Designing a minibinder for a histidine-containing phosphotransfer protein

The target is a histidine-containing phosphotransfer protein from Brassicales.

Target sequence: MDALISQLQRQFRDYTISLYQQGFLDDQFTELKKLQDDGSPDFVAEVLTLFFEDCVKLISNMARSLDKTTGAVDFSQVGASVHQLKGSSSSVGAKRVKALCVSFKEYCEAKNYEGCVRCLQQVDIEYKALKTKLQDMFNLEKQIIQAGGRVPQVDIN

Starting binder: KKKKKKKKEAKGLLALFARLLRRLIDELEEVEDEEEQEELRARIDRILKFIARVVEQFADEDDDDE

Predicted structure:
Amino acid sequence: MDALISQLQRQFRDYTISLYQQGFLDDQFTELKKLQDDGSPDFVAEVLTLFFEDCVKLISNMARSLDKTTGAVDFSQVGASVHQLKGSSSSVGAKRVKALCVSFKEYCEAKNYEGCVRCLQQVDIEYKALKTKLQDMFNLEKQIIQAGGRVPQVDIN
Amino acid sequence: KKKKKKKKEAKGLLALFARLLRRLIDELEEVEDEEEQEELRARIDRILKFIARVVEQFADEDDDDE
Repeated sequence: MDALISQLQRQFRDYTISLYQQGFLDDQFTELKKLQDDGSPDFVAEVLTLFFEDCVKLISNMARSLDKTTGAVDFSQVGASVHQLKGSSSSVGAKRVKALCVSFKEYCEAKNYEGCVRCLQQVDIEYKALKTKLQDMFNLEKQIIQAGGRVPQVDIN
Repeated sequence: KKKKKKKKEAKGLLALFARLLRRLIDELEEVEDEEEQEELRARIDRILKFIARVVEQFADEDDDDE
């Protein structure tokens, strides 16, 4: 049991560090984790679930606003959705998604349709990748707790 | 400068929660099924508790500015 806990804790540390090193997460994710305590033990996982739900809705809205078959492209509405996504991705530490939103906003301002479509496709790819990575991280946390261990603090530096 | 970044990040979280609340409240007004209504109300309540958590943390950070 103690050997299993130590192994799971090492896997969790290494995996978490790799997410920061690969740019999936930044230090705002660390700040989000500080809001979690024994009274709210699932806070981070639940907030991230809400973030991904928001991503789905915002991506759907932007796809409609970029759809030329239903009318003229509404770059103002796309820009509004990009702004909202930039804010939420920044607040949860979704570094790659936030970076795409910076480029996406520039394409919206320039009314660059092709750039907007490419950025939307990349946003869809990156939030799904992050979702999978975070699900794996949360599963390791569950395994540590189920083995009777404590989820360790991870020193990112 | 760190306080400005934390205020901006709290604002970002609160904006996310407000957007989701608006969507859930709108959905609650459209749904007739009692079981679905109860599920939507539970989600709304949970987000309100998250809002309170973020506001509480932000207020604690501001106390150091007196």

All structures and binding outcomes here are computed predictions, not measurements.

Do L13F, L20Y and Q57E weaken the starting binder, our first template? Its Leu13 rests against target Leu32 and Ser91, Leu20 against target Leu50, and Gln57 against target Leu35. Yes, the variant is predicted to bind more weakly, so the template stays. Phe13 meets target Gln28 and Ser91, Tyr20 reaches across target Phe43, Glu46, Val47 and Leu50, and Glu57 has no lasting partner. The binder shifts, perhaps to accommodate the rings, and its Leu16 leaves target Phe51 and Asp54.

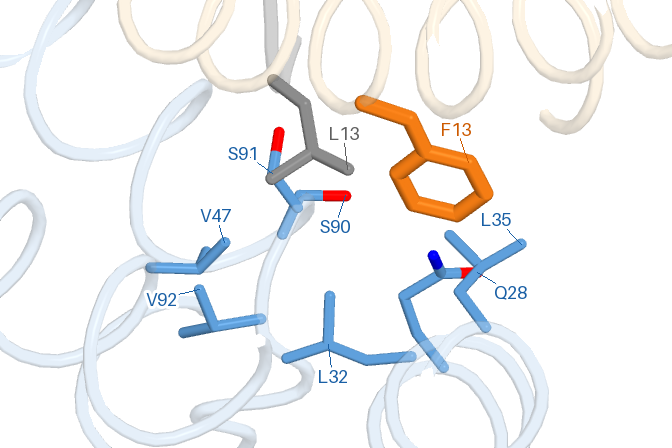
L13F near target Gln28, Leu32 and Ser91, with the old side chain gray, the new one orange and target residues blue. These views use one predicted model apiece and draw its polar contacts as dashes; the text goes by what most predictions agree on, which may be fewer bonds.

Could K6R, L16A and L20I cost the binder some grip? Binder Lys6 only grazes target Glu31, while Leu16 lies against target Phe51, Asp54 and Ser88, and Leu20 against target Leu50. Yes, the predicted grip loosens greatly, and the variant is dropped. No reliable binding arrangement emerges. Alanine may leave a gap where leucine covered the target, though the mutations cannot be judged separately.

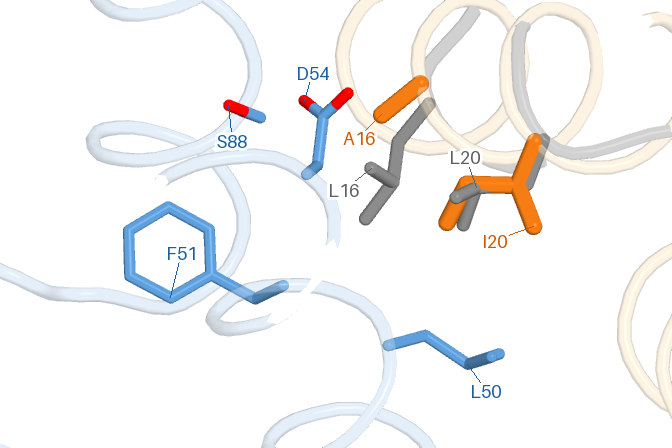
L16A and L20I, overlaid on the template's pose, near target Leu50, Phe51, Asp54 and Ser88.

Is V54T better, worse or equivalent? Val54, in the binder's second helix, just brushes target Leu35. Far worse, by prediction, so valine stays. The model cannot place this variant with confidence. Threonine has nearly valine's shape but swaps a methyl for a hydroxyl, which may be costly in nonpolar surroundings. The faint original contact does not explain so large an effect.

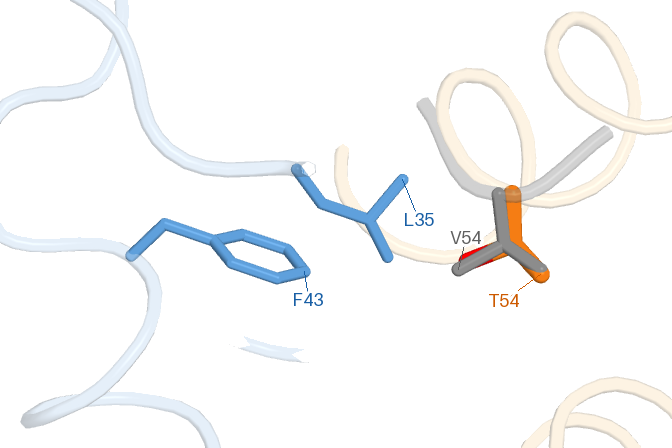
V54T, overlaid on the template's pose, near target Leu35 and Phe43.

If K5L and G12S were the only differences from the template, would binding remain the same? Binder Lys5 forms a salt bridge with target Asp27 and touches Gln28, while binder Gly12 hardly reaches target Gly87 and Ser91. Yes, predicted binding is about the same, and the template is kept. Leu5 settles against target Glu31 and Leu35, and Ser12 against target Gly87. This packing may offset the lost salt bridge.

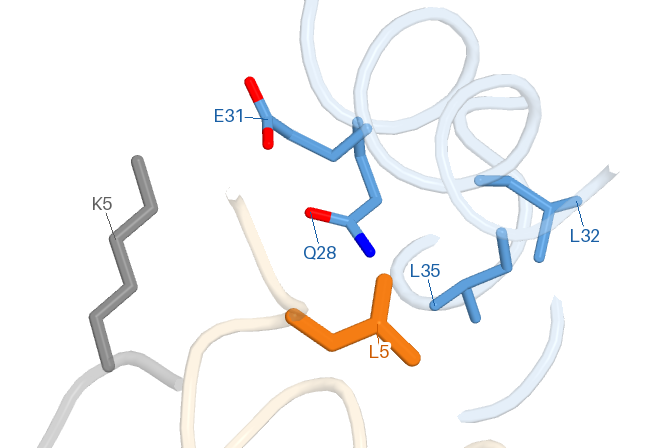
K5L near target Gln28, Glu31 and Leu35, with the template overlaid on the variant's pose.

Might E9N, F17R and R43H make a weaker binder? Binder Glu9 touches target Gln28, Phe17 covers target Val47 and Leu50, and Arg43 pairs with target Glu53. Yes, a much weaker one is predicted, and it is set aside. There is no dependable pose to inspect. Putting arginine's charge against a hydrophobic patch is a plausible cause, though histidine may also forfeit the salt bridge.

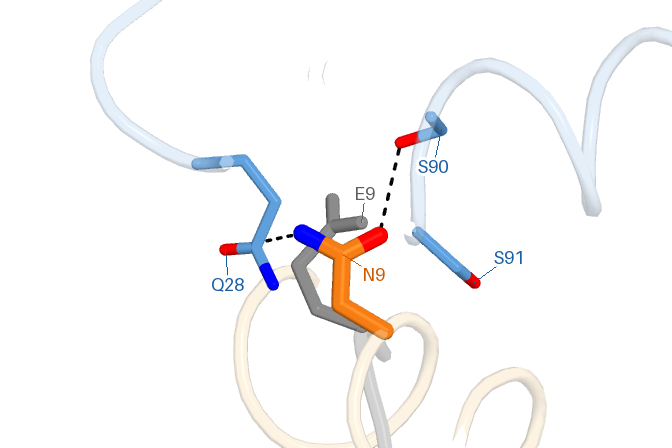
E9N near target Gln28, Ser90 and Ser91.

Could F50L loosen the binder's hold? Its Phe50 spans target Phe43, Glu46, Val47 and Leu50. No, the modelled hold tightens, and this variant becomes the template. The new leucine keeps contact with target Phe43 and Glu46, and binder Val54 now reaches target Phe43 too. The smaller side chain may let the second helix sit more comfortably, even though it touches less of the target.

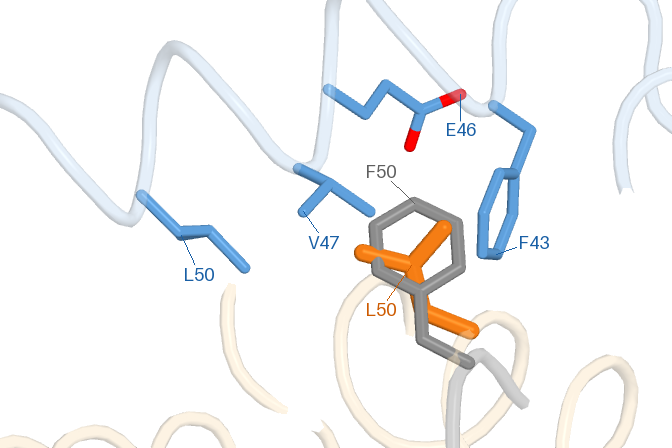
F50L among target Phe43, Glu46, Val47 and Leu50.

Do L13I, R23S and R43K give a better, worse or equivalent binder? Binder Leu13 contacts target Leu32 and Ser91, Arg23 pairs with target Asp54 and lies along Lys57, and Arg43 pairs with target Glu53. Roughly equivalent in the prediction, so the template stands. Ile13 and Lys43 keep the same partners, while Ser23 trades its salt bridge for a hydrogen bond to target Lys57. The conservative swaps probably preserve what matters, and that bridge appears dispensable.

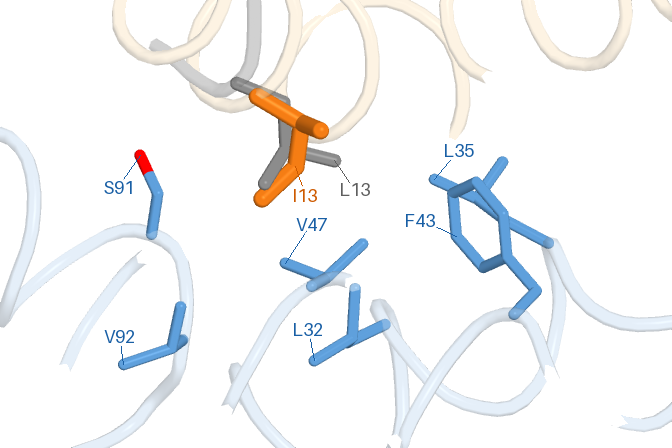
L13I near target Leu32, Val47 and Ser91.

With only E9A and G12L changed, would binding stay the same? In this template, binder Glu9 hydrogen-bonds to the backbone of target Leu32 but presses against the like-charged Glu31, and binder Gly12 scarcely meets target Ser91. No, binding is predicted to increase, and both mutations enter the template. Ala9 touches target Glu31 and makes a backbone hydrogen bond with Gln28. Leu12 covers target Ser90 and Ser91, with a backbone hydrogen bond to the latter. Relieved repulsion, added packing or both could be responsible.

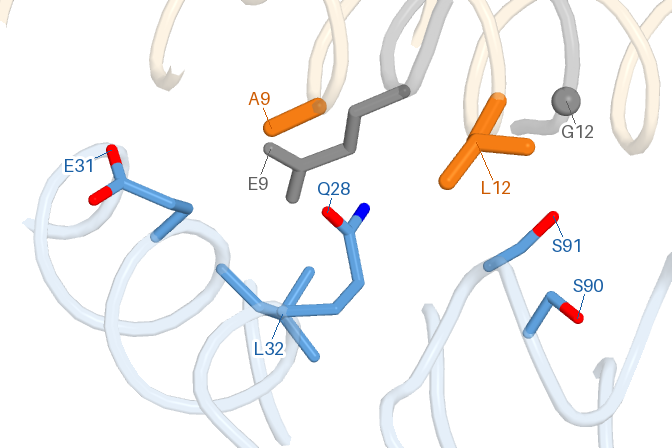
E9A and G12L near target Gln28, Glu31, Ser90 and Ser91.

Would R19Y, I47T and R53K weaken the binder? Its Arg19 pairs with target Asp54 and hydrogen-bonds to the backbone of Gln84, and its Ile47 rests on target Leu50. Binder Arg53 bridges to target Asp37, hydrogen-bonds to Ser40 and the Leu35 backbone, and leans on Phe43. Yes, weaker binding is predicted, and none is adopted. Tyr19 hydrogen-bonds to target Asp54, Thr47 nearly loses target Leu50, and Lys53 keeps the salt bridge without the hydrogen bonds. Thinner packing and the loss of arginine's branched hydrogen-bonding group may both matter.

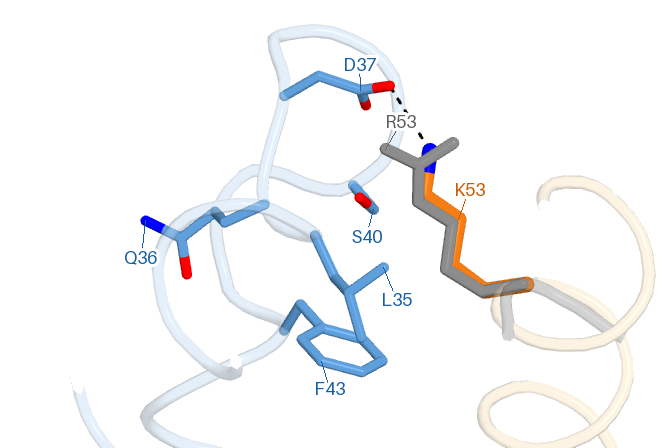
R53K near target Leu35, Asp37, Ser40 and Phe43.

Could L16F, R43K and R46L cost some grip? Binder Leu16 now touches target Ser88 and Ser91, while Arg43 and Arg46 pair with target Glu53 and Glu46, respectively. No, the computed grip tightens, and all three join the template. Phe16 keeps the serines and extends to target Leu50, Phe51 and Asp54. Lys43 retains its bridge and adds packing on target Leu50. Leu46 lies against target Glu46, whose salt bridge passes to binder Lys49. The ring's broad coverage is a likely contributor, but it is not tested alone.

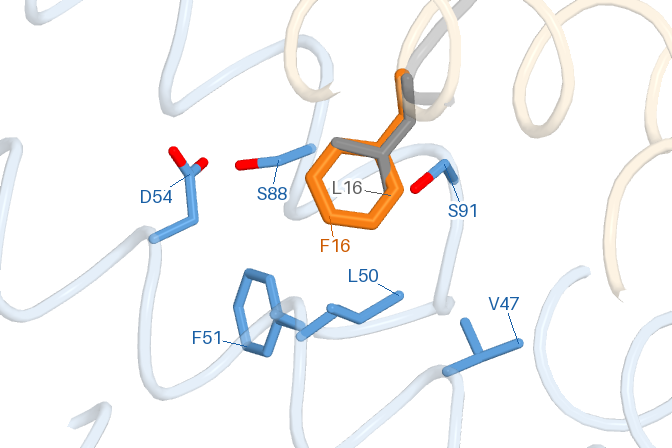
L16F among target Leu50, Phe51, Asp54, Ser88 and Ser91.

How does a variant with F58I and D62E compare: better, worse or equivalent? Neither Phe58 nor Asp62 of the binder makes lasting contact with the target. About equivalent, as modelled, so neither mutation is retained. The replacements also stay clear of the target, which probably explains why little changes.

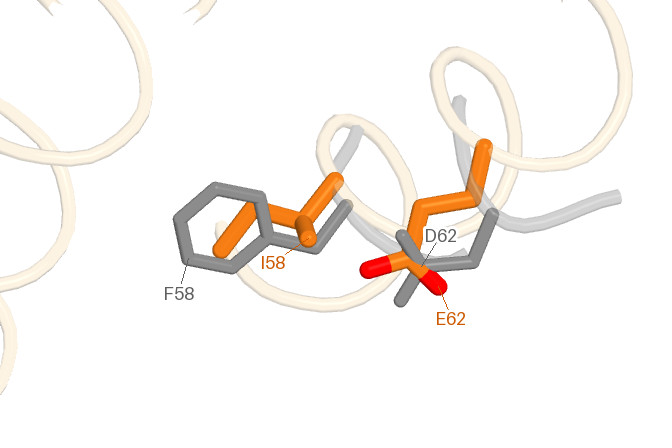
F58I and D62E, with no target residue near enough to draw.

If R19Y were the only difference, would binding remain the same? Binder Arg19 still pairs with target Asp54 and contacts Gln84. Yes, predicted binding is essentially unchanged, and arginine stays. Tyr19 lies against both target residues and hydrogen-bonds to Asp54, apparently standing in for the salt bridge. This suggests that the earlier setback involving R19Y came from I47T, R53K or both, although the template has since changed.

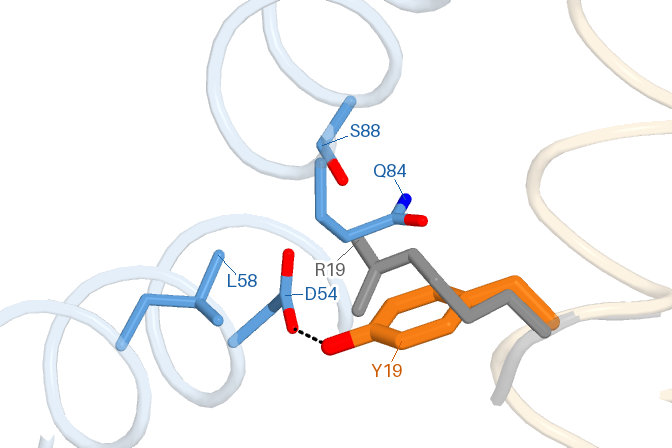
R19Y near target Asp54, Leu58, Gln84 and Ser88.

Does V54F make this a weaker binder? Its Val54 currently nestles against target Phe43. Yes, it is predicted to be weaker, and the mutation is discarded. Phe54 contacts target Leu35 instead, and binder Lys49 loses its bridge to target Glu46. The ring may be too bulky for this spot. Together with V54T, this points to a need for a side chain both small and nonpolar.

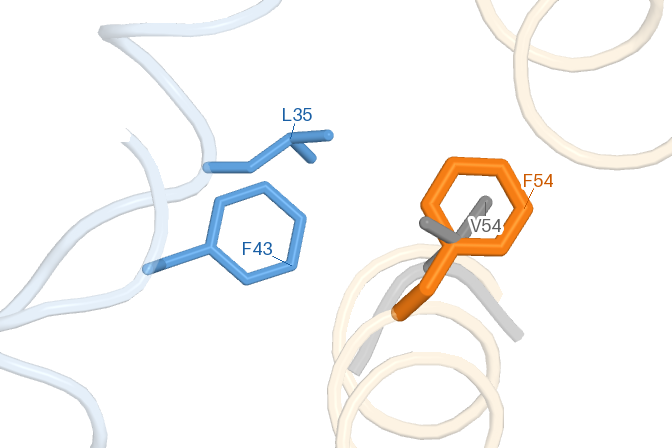
V54F beside target Leu35 and Phe43.

Could I47Q, R53S and V54L loosen the grip? Binder Ile47 rests on target Leu50, Arg53 engages target Leu35, Asp37, Ser40 and Phe43, and Val54 also touches target Phe43. Yes, the predicted grip loosens, and the template is unchanged. Gln47 only skims target Leu50, Ser53 has no steady partner, and Leu54 moves to target Leu35. Binder Lys43 and Leu46 lose contacts too, suggesting that the second helix is less well seated.

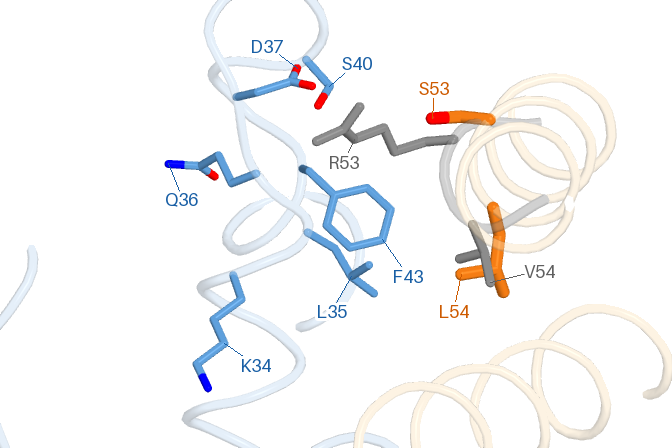
R53S and V54L near target Leu35, Asp37, Ser40 and Phe43.

Are A9G, F16L and V54N together better, worse or equivalent? Binder Ala9 contacts target Gln28 and Glu31, Phe16 spans target Leu50, Phe51, Asp54, Ser88 and Ser91, and Val54 meets target Phe43. Much worse, according to the prediction, so none is kept. Gly9 retains only the backbone bond to target Gln28, Leu16 only the serines, and Asn54 turns to target Leu35. Binder Arg19 also loses its salt bridge. Reduced packing, glycine's tendency to destabilize helices and another polar residue at binder position 54 could all contribute.

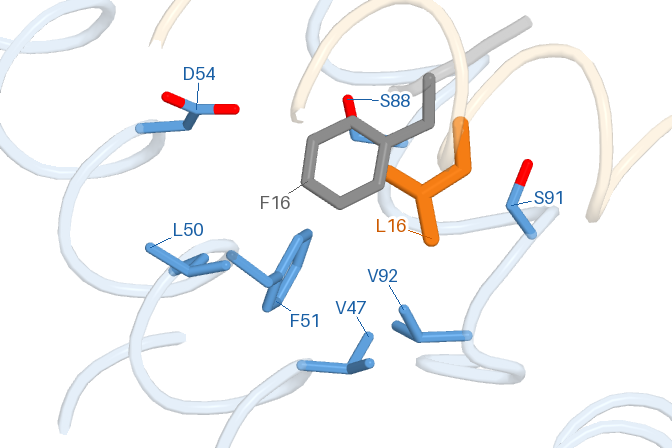
F16L near target Leu50, Phe51, Asp54, Ser88 and Ser91.

Would binding remain the same with L13M, R23L and I47L? Binder Leu13 touches target Leu32 and Ser91, Arg23 pairs with target Asp54 but sits near the like-charged Lys57, and Ile47 rests on target Leu50. Yes, computed binding is much the same, and the template holds. Met13 contacts target Glu31, Leu32 and Leu35, Leu47 keeps target Leu50, and Leu23 has no lasting partner. Hydrophobic packing is preserved, and losing a repulsion may balance losing a salt bridge.

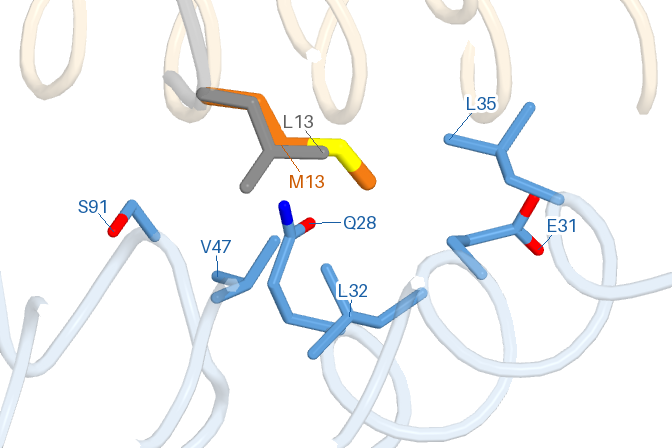
L13M near target Glu31, Leu32, Leu35 and Ser91.

The best design overall carries E9A, G12L, L16F, R43K, R46L and F50L. It is predicted to bind far better than the starting binder, with a confidently modelled interface.

Final binder: KKKKKKKKAAKLLLAFFARLLRRLIDELEEVEDEEEQEELRAKIDLILKLIARVVEQFADEDDDDE

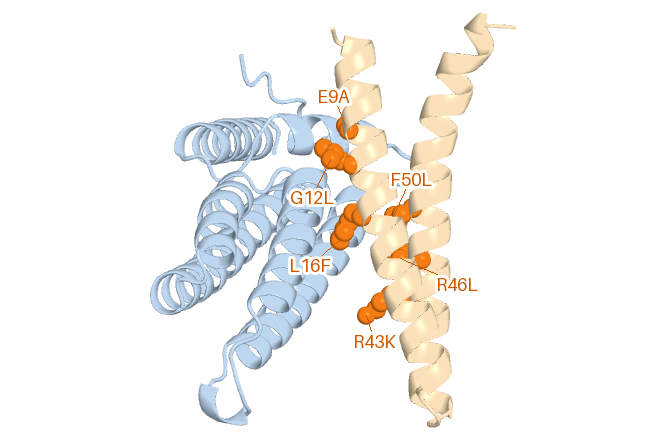
The final complex, with the target pale blue, the binder pale orange and side chains that differ from the start as orange spheres.

For this target, the predictions favor well-fitted nonpolar side chains bordered by polar contacts. On the binder's first helix, that means Phe16 reaching from target Phe51 to Ser91, Leu12 over target Ser90 and Ser91, and an uncharged Ala9 beside target Glu31, though each arrived with other mutations. Binder position 13 accepts leucine, isoleucine or methionine near target Leu32, while Phe17 and Leu20 cover target Val47 and Leu50. On the second helix, the predictions favor isoleucine or leucine at 47 against target Leu50, and leucine at 50 and valine at 54 against target Phe43.

Around this core, the favored design keeps Arg53 for the target loop holding Asp37 and Ser40, and positive residues opposite target Glu46 and Glu53. The salt bridges from binder positions 5, 19 and 23 appear replaceable. The clearest thing to avoid is a polar or bulky residue at binder position 54. Combined mutations also caution against shrinking 16, charging 17, making 47 polar, replacing Arg53, or putting rings at both 13 and 20.